# Reading an antibody interface with Rap1a, swap by swap

The target is a Rap1a immunity protein domain-containing protein from Alphaproteobacteria, possibly a single domain of it: MEGRDRYTYVAGIVEGLAHARFVKDAKDTQGRACIYTWFYNDKATIQKIYEAFERYPGTLPGAIVGALAATKCGV

The starting binder is an antibody Fv: VH: EVQLQESGTELVKPGASVKISCKASGYTFTEYFMHWVKQRPEQGLEWIGYIDPGNGDTKYNEKFKVKATLTADQSSSTAYMQLNSLTSEDSAVYFCKRQDDILDDGDYWGQGTTLTVSS VL: DIELTQSPSSLSASLGGKVTITCKASQDISRLLGWYQHKPGKGPRLLIHYANHLLPGIPSRFRGSGSGRDYSFSISNLEGGDIATYYCLQYAPTVTFGGGTKLEIK

Modelled complex:
């Protein structure tokens, strides 16, 4: 189903962002854990991401997901 | 639709404490951080901190870490800021502000609470 | 802590002219930057958020741009009603204000 493929695409972006945050934080896990909790433990997050894709169609998906993660978890 | 209603103007004595309220309506209170901002004419706008109303987590500007205590009451959709050990430097207008979000074109500030600390 | 360096601190320009204000962040803020207009006796008014997204009702003569650490704001076809102090503000997710730019129109 298209919805499951789209979710997996976003989850891949989130996993990449979480790892990049872990590296940026010199292996401190707090930021990475925040990103995981934001995406996996809040059922509203995926729908907010889809809304943002539609609202900003000219903006790269990674930039959108990164901005939404930053509103909860910082940069 | 979205509204932030702050408590009224306060006139207090040095050394006292004050608790300013910010009642939110028109949105889901727990979905957005609530920020507090201090305004003085010559110092401009200073960020005090935020509270996550969903879980009570806070983050403070280091300048205000001892001065301010942020709390929230989910049942009344109200955020609070307590200011302790008041001095004349605390005289200012204090705003609550809902967290900005790229999914919401709203700009939501309380009307401001004027605090005057005077002997 | 994220710092915003806004410049210039003041500007003087002619009606119908154009001004540009810059805001530099101490680190990448993922375009989570807004531009506010503040007039004496009134509350701050958000004009632009997410670097370049105009709020409803804001004229297109106001423009924002930038990414990463470097952001710009411009006002074209200046009107007397544009006399104000302008601030950048980051929200990732703390809040930092730029030092402000006082705009005067001759």
């Amino acid at each position: 189903m298209e919805g499951r493929d789209r979710y997996t695409y976003v989850a891949g972006i989130v996993e990449g962002l979480a790892h990049a945050r872990f590296v940026k934080d010199a292996k401190d896990t707090q930021g990475r854990a925040c990103i995981y909790t934001w995406f996996y433990n809040d059922k509203a997050t995926i729908q907010k991401i889809y809304e943002a894709f539609e609202r900003y169609p000219g903006t790269l998906p990674g930039a959108i997901v990164g901005a939404l993660a930053a509103t909860k978890c910082g940069v | 639709e979205v509204q932030l209603q702050e408590s009224g103007t306060e006139l207090v004595k040095p050394g006292a404490s004050v608790k300013i309220s910010c009642k939110a309506s028109g949105y889901t209170f727990t979905e957005y951080f609530m920020h507090w901002v201090k305004q003085r004419p010559e110092q401009g706008l200073e960020w005090i901190g935020y509270i996550d109303p969903g879980n009570g987590d806070t983050k403070y500007n280091e300048k205000f870490k001892v001065k301010a205590t942020l709390t929230a009451d989910q049942s009344s959709s109200t955020a609070y800021m307590q200011l302790n050990s008041l001095t004349s430097e605390d005289s200012a207008v204090y705003f609550c502000k809902r967290q900005d979000d790229i999914l919401d074109d709203g700009d939501y500030w309380g009307q401001g609470t004027t605090l005057t600390v005077s002997s | 802590d994220i710092e915003l360096t806004q410049s210039p601190s003041s500007l003087s320009a002619s009606l119908g002219g154009k001004v540009t204000i810059t805001c530099k962040a101490s680190q990448d803020i993922s375009r989570l930057l807004g531009w506010y207009q503040h007039k004496p006796g009134k509350g701050p008014r958000l004009l632009i958020h997410y670097a370049n997204h105009l709020l409803p009702g804001i004229p297109s003569r106001f423009r924002g741009s930038g990414s990463g650490r470097d952001y710009s704001f411009s006002i074209s076809n200046l009107e007397g009603g544009d006399i104000a102090t302008y601030y950048c503000l980051q929200y990732a997710p703390t809040v930092t204000f730029g030092g402000g730019t006082k705009l005067e129109i001759k």

The site is mostly helical. One stretch of the target presents Lys48, Glu51, Ala52 and Arg55, followed by Tyr56 in a loop. Another presents Ala67, Leu68, Ala70, Thr71 and Lys72 before running out into Gly74 and Val75. CDR-H3 bridges the two stretches, while the light chain lies along Tyr56, Ala67 and the target's C-terminal end.

Binder residues are marked HC (heavy chain) or LC (light chain), and unmarked residues belong to the target. Numbering is sequential along each chain. All structures and binding effects here come from prediction rather than measurement. Each variant is built on and compared with the template, the best design so far, and its swaps are kept only if it improves on that template.

## 1. HC Leu103Asn

HC Leu103Asn is predicted to render the binder far less potent at binding the target. In the template, this CDR-H3 leucine lies against Lys48, Glu51, Ala52 and Leu68, and its backbone hydrogen-bonds to Arg55. The variant has no reliable docked position.

Despite the charged neighbours, this is probably a greasy spot, since lysine and glutamate both have hydrocarbon stems. Asparagine is branched like leucine but would put an amide there, giving up water with little in return.

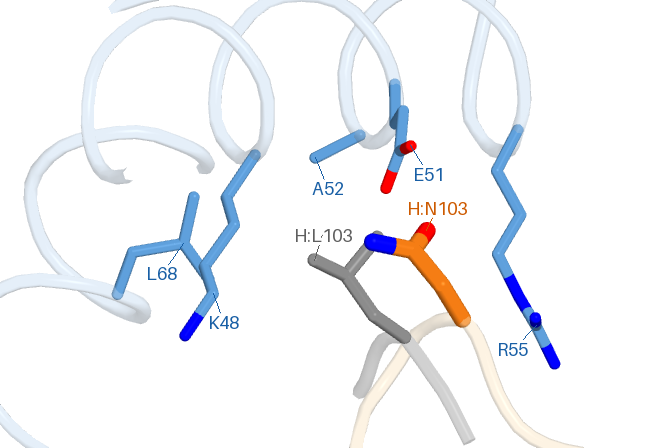
HC Leu103Asn laid onto the template's pose near Lys48, Glu51, Ala52, Arg55 and Leu68, with the old side chain gray, the new one orange and target residues blue. Throughout, dashed lines are the polar contacts of just the one model drawn; the text goes by what most predictions agree on, which may be fewer bonds.

## 2. LC Leu32Asn

The predicted effect of LC Leu32Asn on binding is strongly negative. The CDR-L1 leucine rests on Ala67, Ala70 and Thr71, and with asparagine the model cannot settle on a complex. That helical face is largely made of methyl groups, so an amide would likely find few partners to repay its desolvation.

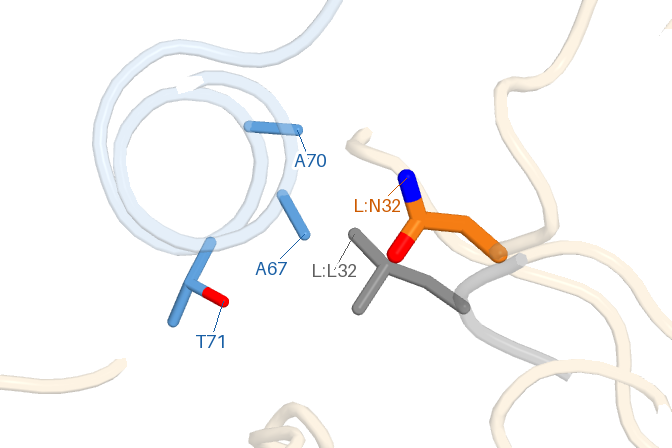
LC Leu32Asn beside Ala67, Ala70 and Thr71.

## 3. HC Leu103Phe

Set against the template, HC Leu103Phe falls far short in predicted binding. No dependable arrangement replaces the fit of the CDR-H3 leucine between Ala52, Leu68 and their charged neighbours. Taken with the asparagine result, this suggests that shape matters as well as hydrophobicity: a flat, rigid ring may be too large for the space.

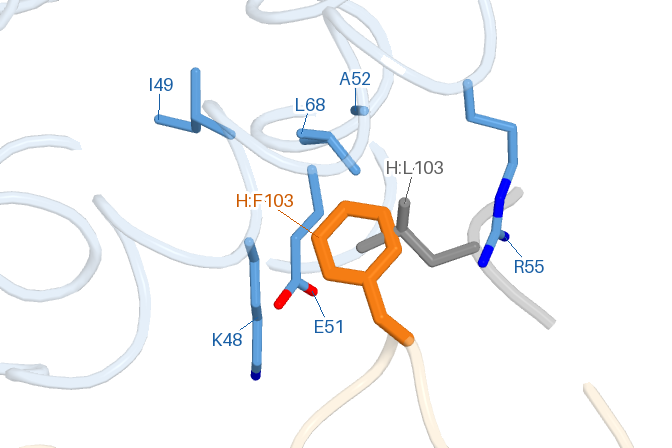
HC Leu103Phe among Lys48, Ile49, Glu51, Ala52, Arg55 and Leu68.

## 4. HC Asp101Trp

If the binder acquires HC Asp101Trp, the complex is expected to be much less stable. This CDR-H3 aspartate only grazes Leu68, yet the tryptophan variant cannot be placed with confidence. So slight a contact does not explain the loss. The indole may crowd the interface, or the aspartate may help shape the loop that presents HC Ile102 and HC Leu103.

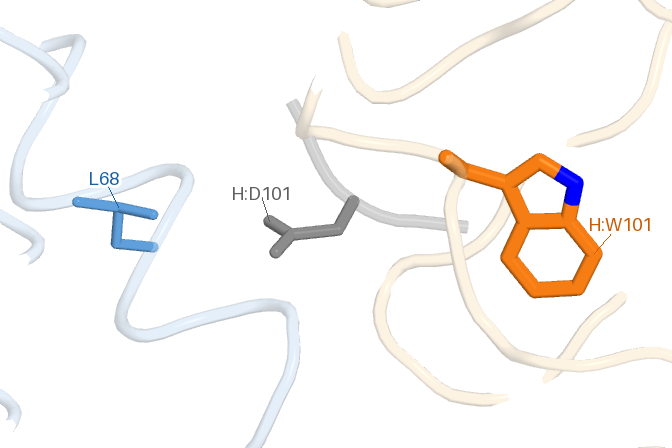
HC Asp101Trp laid onto the template's pose next to Leu68.

## 5. LC His53Gly and LC Pro93Val

The binder bearing LC His53Gly and LC Pro93Val is predicted to engage the target far less tightly than the template does. The CDR-L2 histidine leans on Tyr56, and the CDR-L3 proline sits against Thr71 and Gly74. With both replaced, the binding mode becomes uncertain.

Glycine removes a ring from beside Tyr56, while valine puts a branched side chain close to the end of the target helix. Either could be costly, and this pairing cannot separate them.

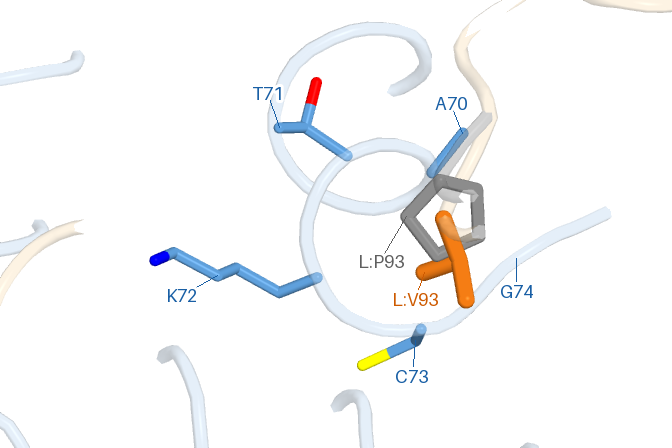
LC Pro93Val near Ala70, Thr71, Lys72, Cys73 and Gly74.

## 6. HC Ile102Leu and HC Asp105Leu

Together, HC Ile102Leu and HC Asp105Leu make the binder much less potent in the prediction. Both are in CDR-H3. The isoleucine nestles against Tyr56 and Leu68, with backbone hydrogen bonds to Arg55 and Tyr56, and the aspartate forms a salt bridge with Arg55. No convincing complex emerges for the variant.

Leucine cannot stand in for a carboxylate, and even in place of isoleucine it moves the branch point, which could disturb a close fit. We cannot assign the loss to either swap alone.

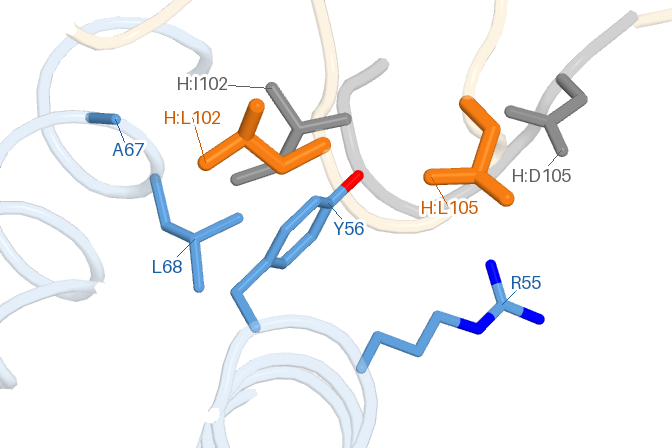
HC Ile102Leu and HC Asp105Leu with Arg55, Tyr56, Ala67 and Leu68.

## 7. LC Leu32Phe

LC Leu32Phe has a strongly negative effect on modelled binding. Where the CDR-L1 leucine covers Ala67, Ala70 and Thr71, phenylalanine leaves the docking unresolved. Alanines let a partner come very close to a helix, so a larger ring might prop the surfaces apart. With asparagine also disfavored, the position seems to need a nonpolar side chain of moderate size.

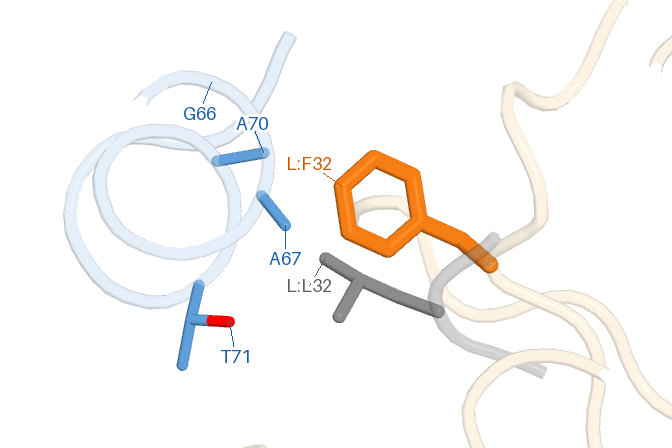
LC Leu32Phe facing Gly66, Ala67, Ala70 and Thr71.

## 8. HC Phe33Gln

In predicted binding, HC Phe33Gln underperforms the template. The CDR-H1 phenylalanine lies against Lys72, whereas glutamine makes no lasting contact. The backbone hydrogen bond from HC Glu31 to Lys72 also goes, and both LC Leu32 and LC Pro93 come away from Thr71.

An aromatic face is a good partner for a lysine side chain. The wider losses suggest that this one helps seat the end of the target helix against both antibody chains.

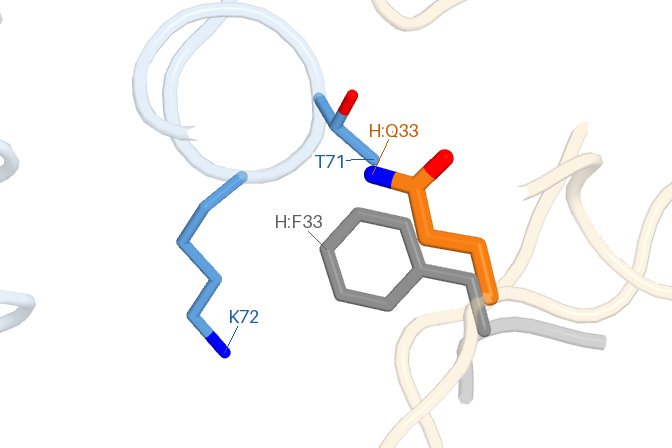
HC Phe33Gln beside Thr71 and Lys72.

## 9. LC Tyr50Lys

With LC Tyr50Lys, the complex is expected to be far less stable. The CDR-L2 tyrosine spans Tyr56 and Ala67, and the lysine variant finds no well-defined position on the target. A flexible cation probably cannot replace the ring's broad surface, and it would bring positive charge into the neighbourhood of Arg55.

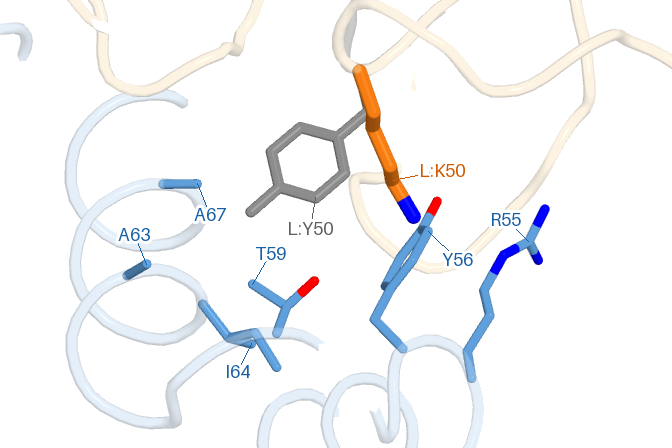
LC Tyr50Lys laid onto the template's pose near Arg55, Tyr56, Thr59, Ala63, Ile64 and Ala67.

## 10. LC Ala92Gly

The binder carrying LC Ala92Gly is computed to hold the target much less tightly than the template does. This CDR-L3 alanine merely brushes Ala70, Gly74 and Val75, but without its methyl group the modelled complex becomes unreliable. The contacts hardly account for that. Glycine here may loosen a loop conformation that the interface depends on.

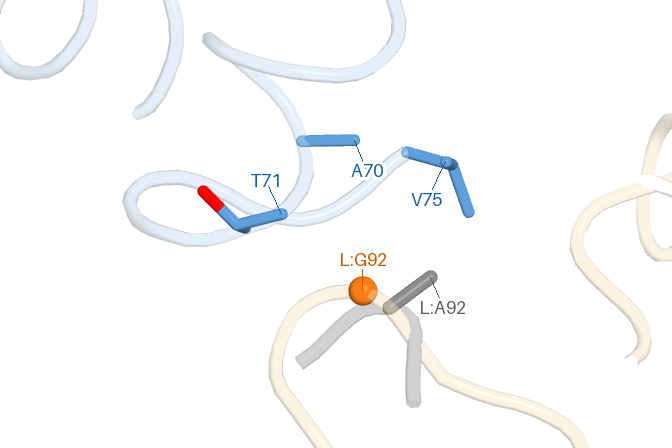
LC Ala92Gly laid onto the template's pose by Ala70, Thr71 and Val75.

## 11. HC Asp100Ser and LC Pro93Gly

HC Asp100Ser with LC Pro93Gly is predicted to render the binder more potent. In CDR-H3, the aspartate has no persistent target contact, and the serine just reaches Thr71. In CDR-L3, the proline's packing on Thr71 and Gly74 gives way to a main-chain hydrogen bond between glycine and Ala70.

Around them, HC Gln99 settles onto Thr71, HC Leu103 onto Arg55, and HC Asp101 forms a salt bridge with Lys48. HC Ile102 loses its backbone bond to Arg55, and LC Leu32 leaves Thr71.

Replacing proline frees a backbone NH and makes room, which plausibly allows the new bond. Removing the HC charge may matter too, so the credit belongs to the pair. This variant becomes the template.

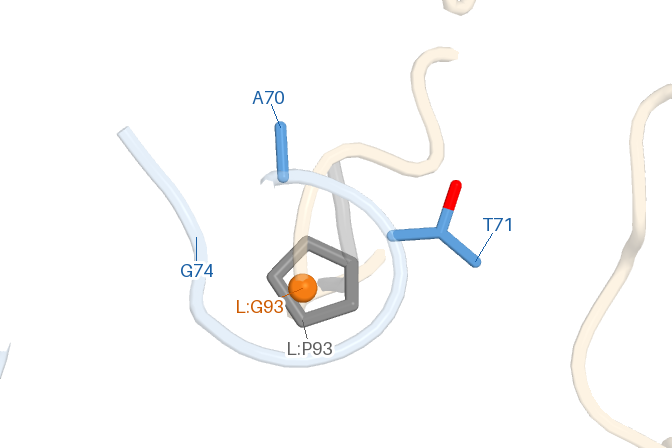
LC Pro93Gly next to Ala70, Thr71 and Gly74.

## 12. LC Ile29Ser

The predicted effect of LC Ile29Ser on binding is about neutral. Isoleucine and serine alike make only glancing contact with Val75 from CDR-L1, although LC Leu32 regains Thr71. This side chain appears to contribute little to the interface, and the template keeps its isoleucine.

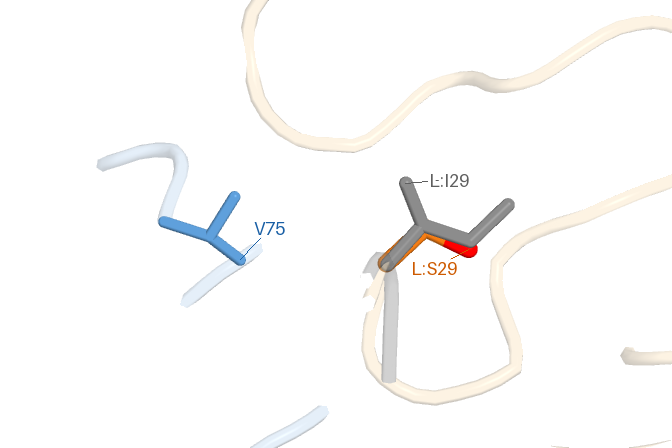
LC Ile29Ser near Val75.

## 13. HC Leu103Val

HC Leu103Val trails the template by a wide margin in predicted binding. The CDR-H3 leucine now lies against Lys48, Glu51, Ala52 and Arg55, keeping its backbone bond to Arg55. Valine yields no trustworthy complex.

Being shorter and branched next to the backbone, valine probably cannot fill the same space. Polar, larger and smaller replacements have all fared badly, which points to a specific fit for leucine.

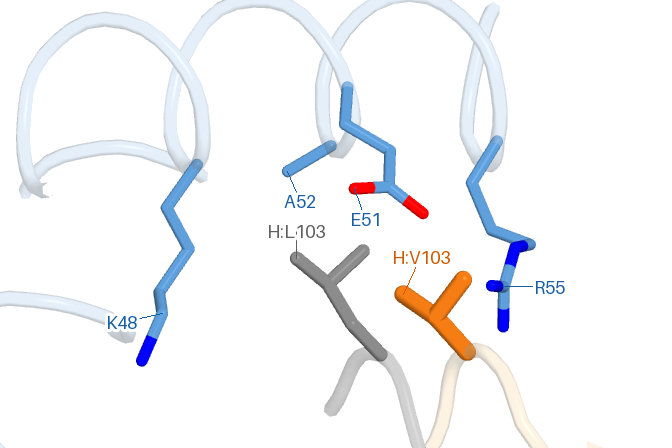
HC Leu103Val laid onto the template's pose among Lys48, Glu51, Ala52 and Arg55.

## 14. HC Ile102Asn

Should the binder acquire HC Ile102Asn, the modelled complex is much less stable. The CDR-H3 isoleucine sits against Tyr56 and Leu68 and hydrogen-bonds to Tyr56 through its backbone. The asparagine variant has no clear binding mode.

The backbone could in principle still make that bond, so the likelier cost is an amide between an aromatic ring and a leucine. This supports a need for nonpolar packing, though it leaves open whether leucine alone would serve here.

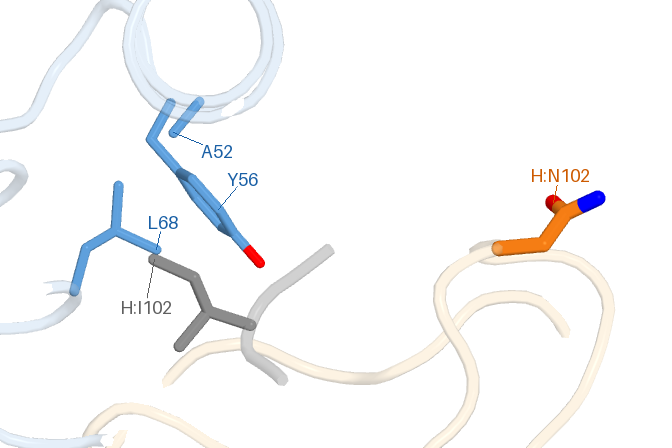
HC Ile102Asn laid onto the template's pose beside Ala52, Tyr56 and Leu68.

## 15. LC Tyr50Phe

The binder bearing LC Tyr50Phe is predicted to engage the target more tightly than the template does. The CDR-L2 ring keeps Tyr56 and Ala67 and adds Thr59. HC Ile102 recovers its backbone bond to Arg55, HC Leu103 trades packing on Arg55 for Leu68, and the salt bridge to Lys48 passes from HC Asp101 to HC Glu31.

Read alongside the lysine variant, this suggests that the ring is the useful part of tyrosine. Dropping the hydroxyl may let it sit closer without burying a polar group. The swap joins the template.

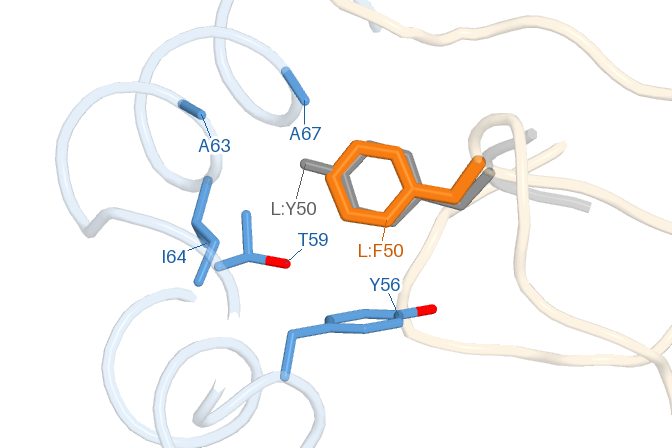
LC Tyr50Phe with Tyr56, Thr59, Ala63, Ile64 and Ala67.

## 16. HC Asp52Arg

HC Asp52Arg makes the binder more potent in the prediction. The CDR-H2 aspartate has no stable hold on the target, whereas arginine hydrogen-bonds to the backbone of Lys72. The binder shifts, and HC Phe33 spreads onto Thr71, Cys73 and Gly74. In exchange, the HC Glu31 salt bridge to Lys48 is lost, along with the hydrogen bonds from HC Gln99 to Thr71 and from HC Ile102 to Arg55.

Backbone carbonyls at the C-terminal end of a helix often lack partners, and arginine has the reach and the donors to meet them. That bond and the broader aromatic packing presumably outweigh the losses. This variant is the new template.

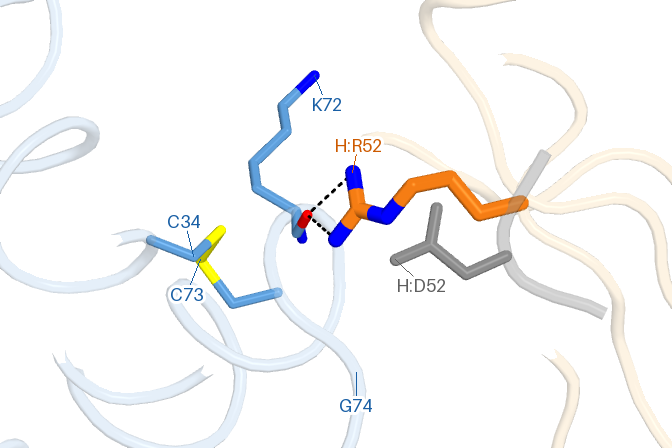
HC Asp52Arg near Cys34, Lys72, Cys73 and Gly74, with the old binder laid onto the new pose.

## 17. LC Gly93Ser

LC Gly93Ser has an essentially neutral effect on predicted binding. In the current template, the CDR-L3 glycine no longer bonds to Ala70 and only skims Val75, and serine makes no consistent contact. LC Leu32 picks up Ala63, while HC Lys59 loses Val75. In this arrangement the position seems to accept either small residue, and glycine stays.

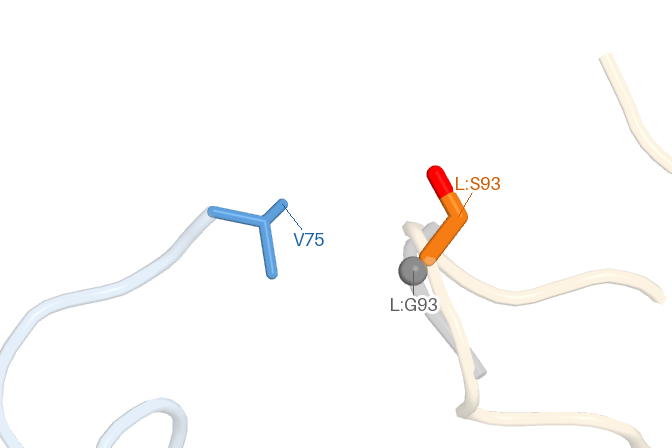
LC Gly93Ser near Val75.

## The resulting design

The best design overall is the variant from step 16: VH: EVQLQESGTELVKPGASVKISCKASGYTFTEYFMHWVKQRPEQGLEWIGYIRPGNGDTKYNEKFKVKATLTADQSSSTAYMQLNSLTSEDSAVYFCKRQSDILDDGDYWGQGTTLTVSS VL: DIELTQSPSSLSASLGGKVTITCKASQDISRLLGWYQHKPGKGPRLLIHFANHLLPGIPSRFRGSGSGRDYSFSISNLEGGDIATYYCLQYAGTVTFGGGTKLEIK

It carries HC Asp52Arg, HC Asp100Ser, LC Tyr50Phe and LC Pro93Gly. Its predicted binding is far better than that of the starting Fv, and its interface is modelled with confidence.

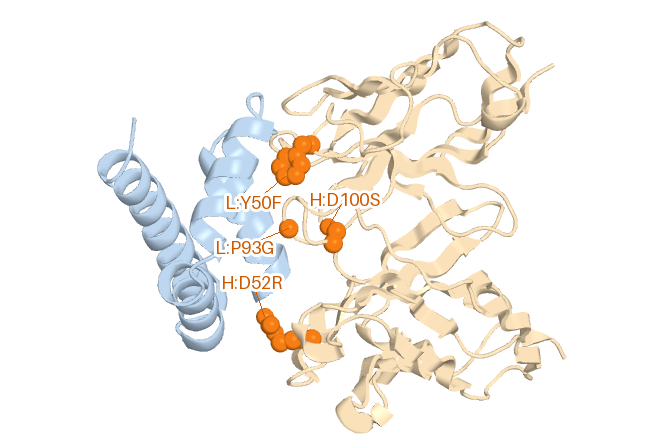
The whole final complex, with the target pale blue, the binder pale orange and the side chains that differ from the start as orange spheres.

## What this target wants

The predictions favor a closely fitted aliphatic centre. HC Ile102 meets Tyr56, Ala67, Leu68 and Thr71, HC Leu103 lies along Lys48, Glu51, Ala52, Arg55 and Tyr56, and LC Leu32 covers Ala67. Asparagine is disfavored at each of these positions, and so are the changes of size tried at HC Leu103 and LC Leu32.

Rings are favored on either side. LC Phe50, preferred to tyrosine and far preferred to lysine, joins LC His49 and LC His53 around Tyr56. HC Phe33 covers the stretch from Thr71 to Gly74.

At the rim, the models favor polar groups that reach the target's backbone: HC Arg52 to Lys72, HC Tyr50 to Val75 and LC Arg31 to Gly58. HC Asp101 adds a salt bridge with Lys72. Of these, only HC Arg52 is supported as a gain by a single swap.

The predictions also favor HC Ser100 together with LC Gly93, and they tolerate serine at LC positions 29 and 93. They warn against tryptophan for HC Asp101 and glycine for LC Ala92, where even a light contact with the target does not make a residue safe to change.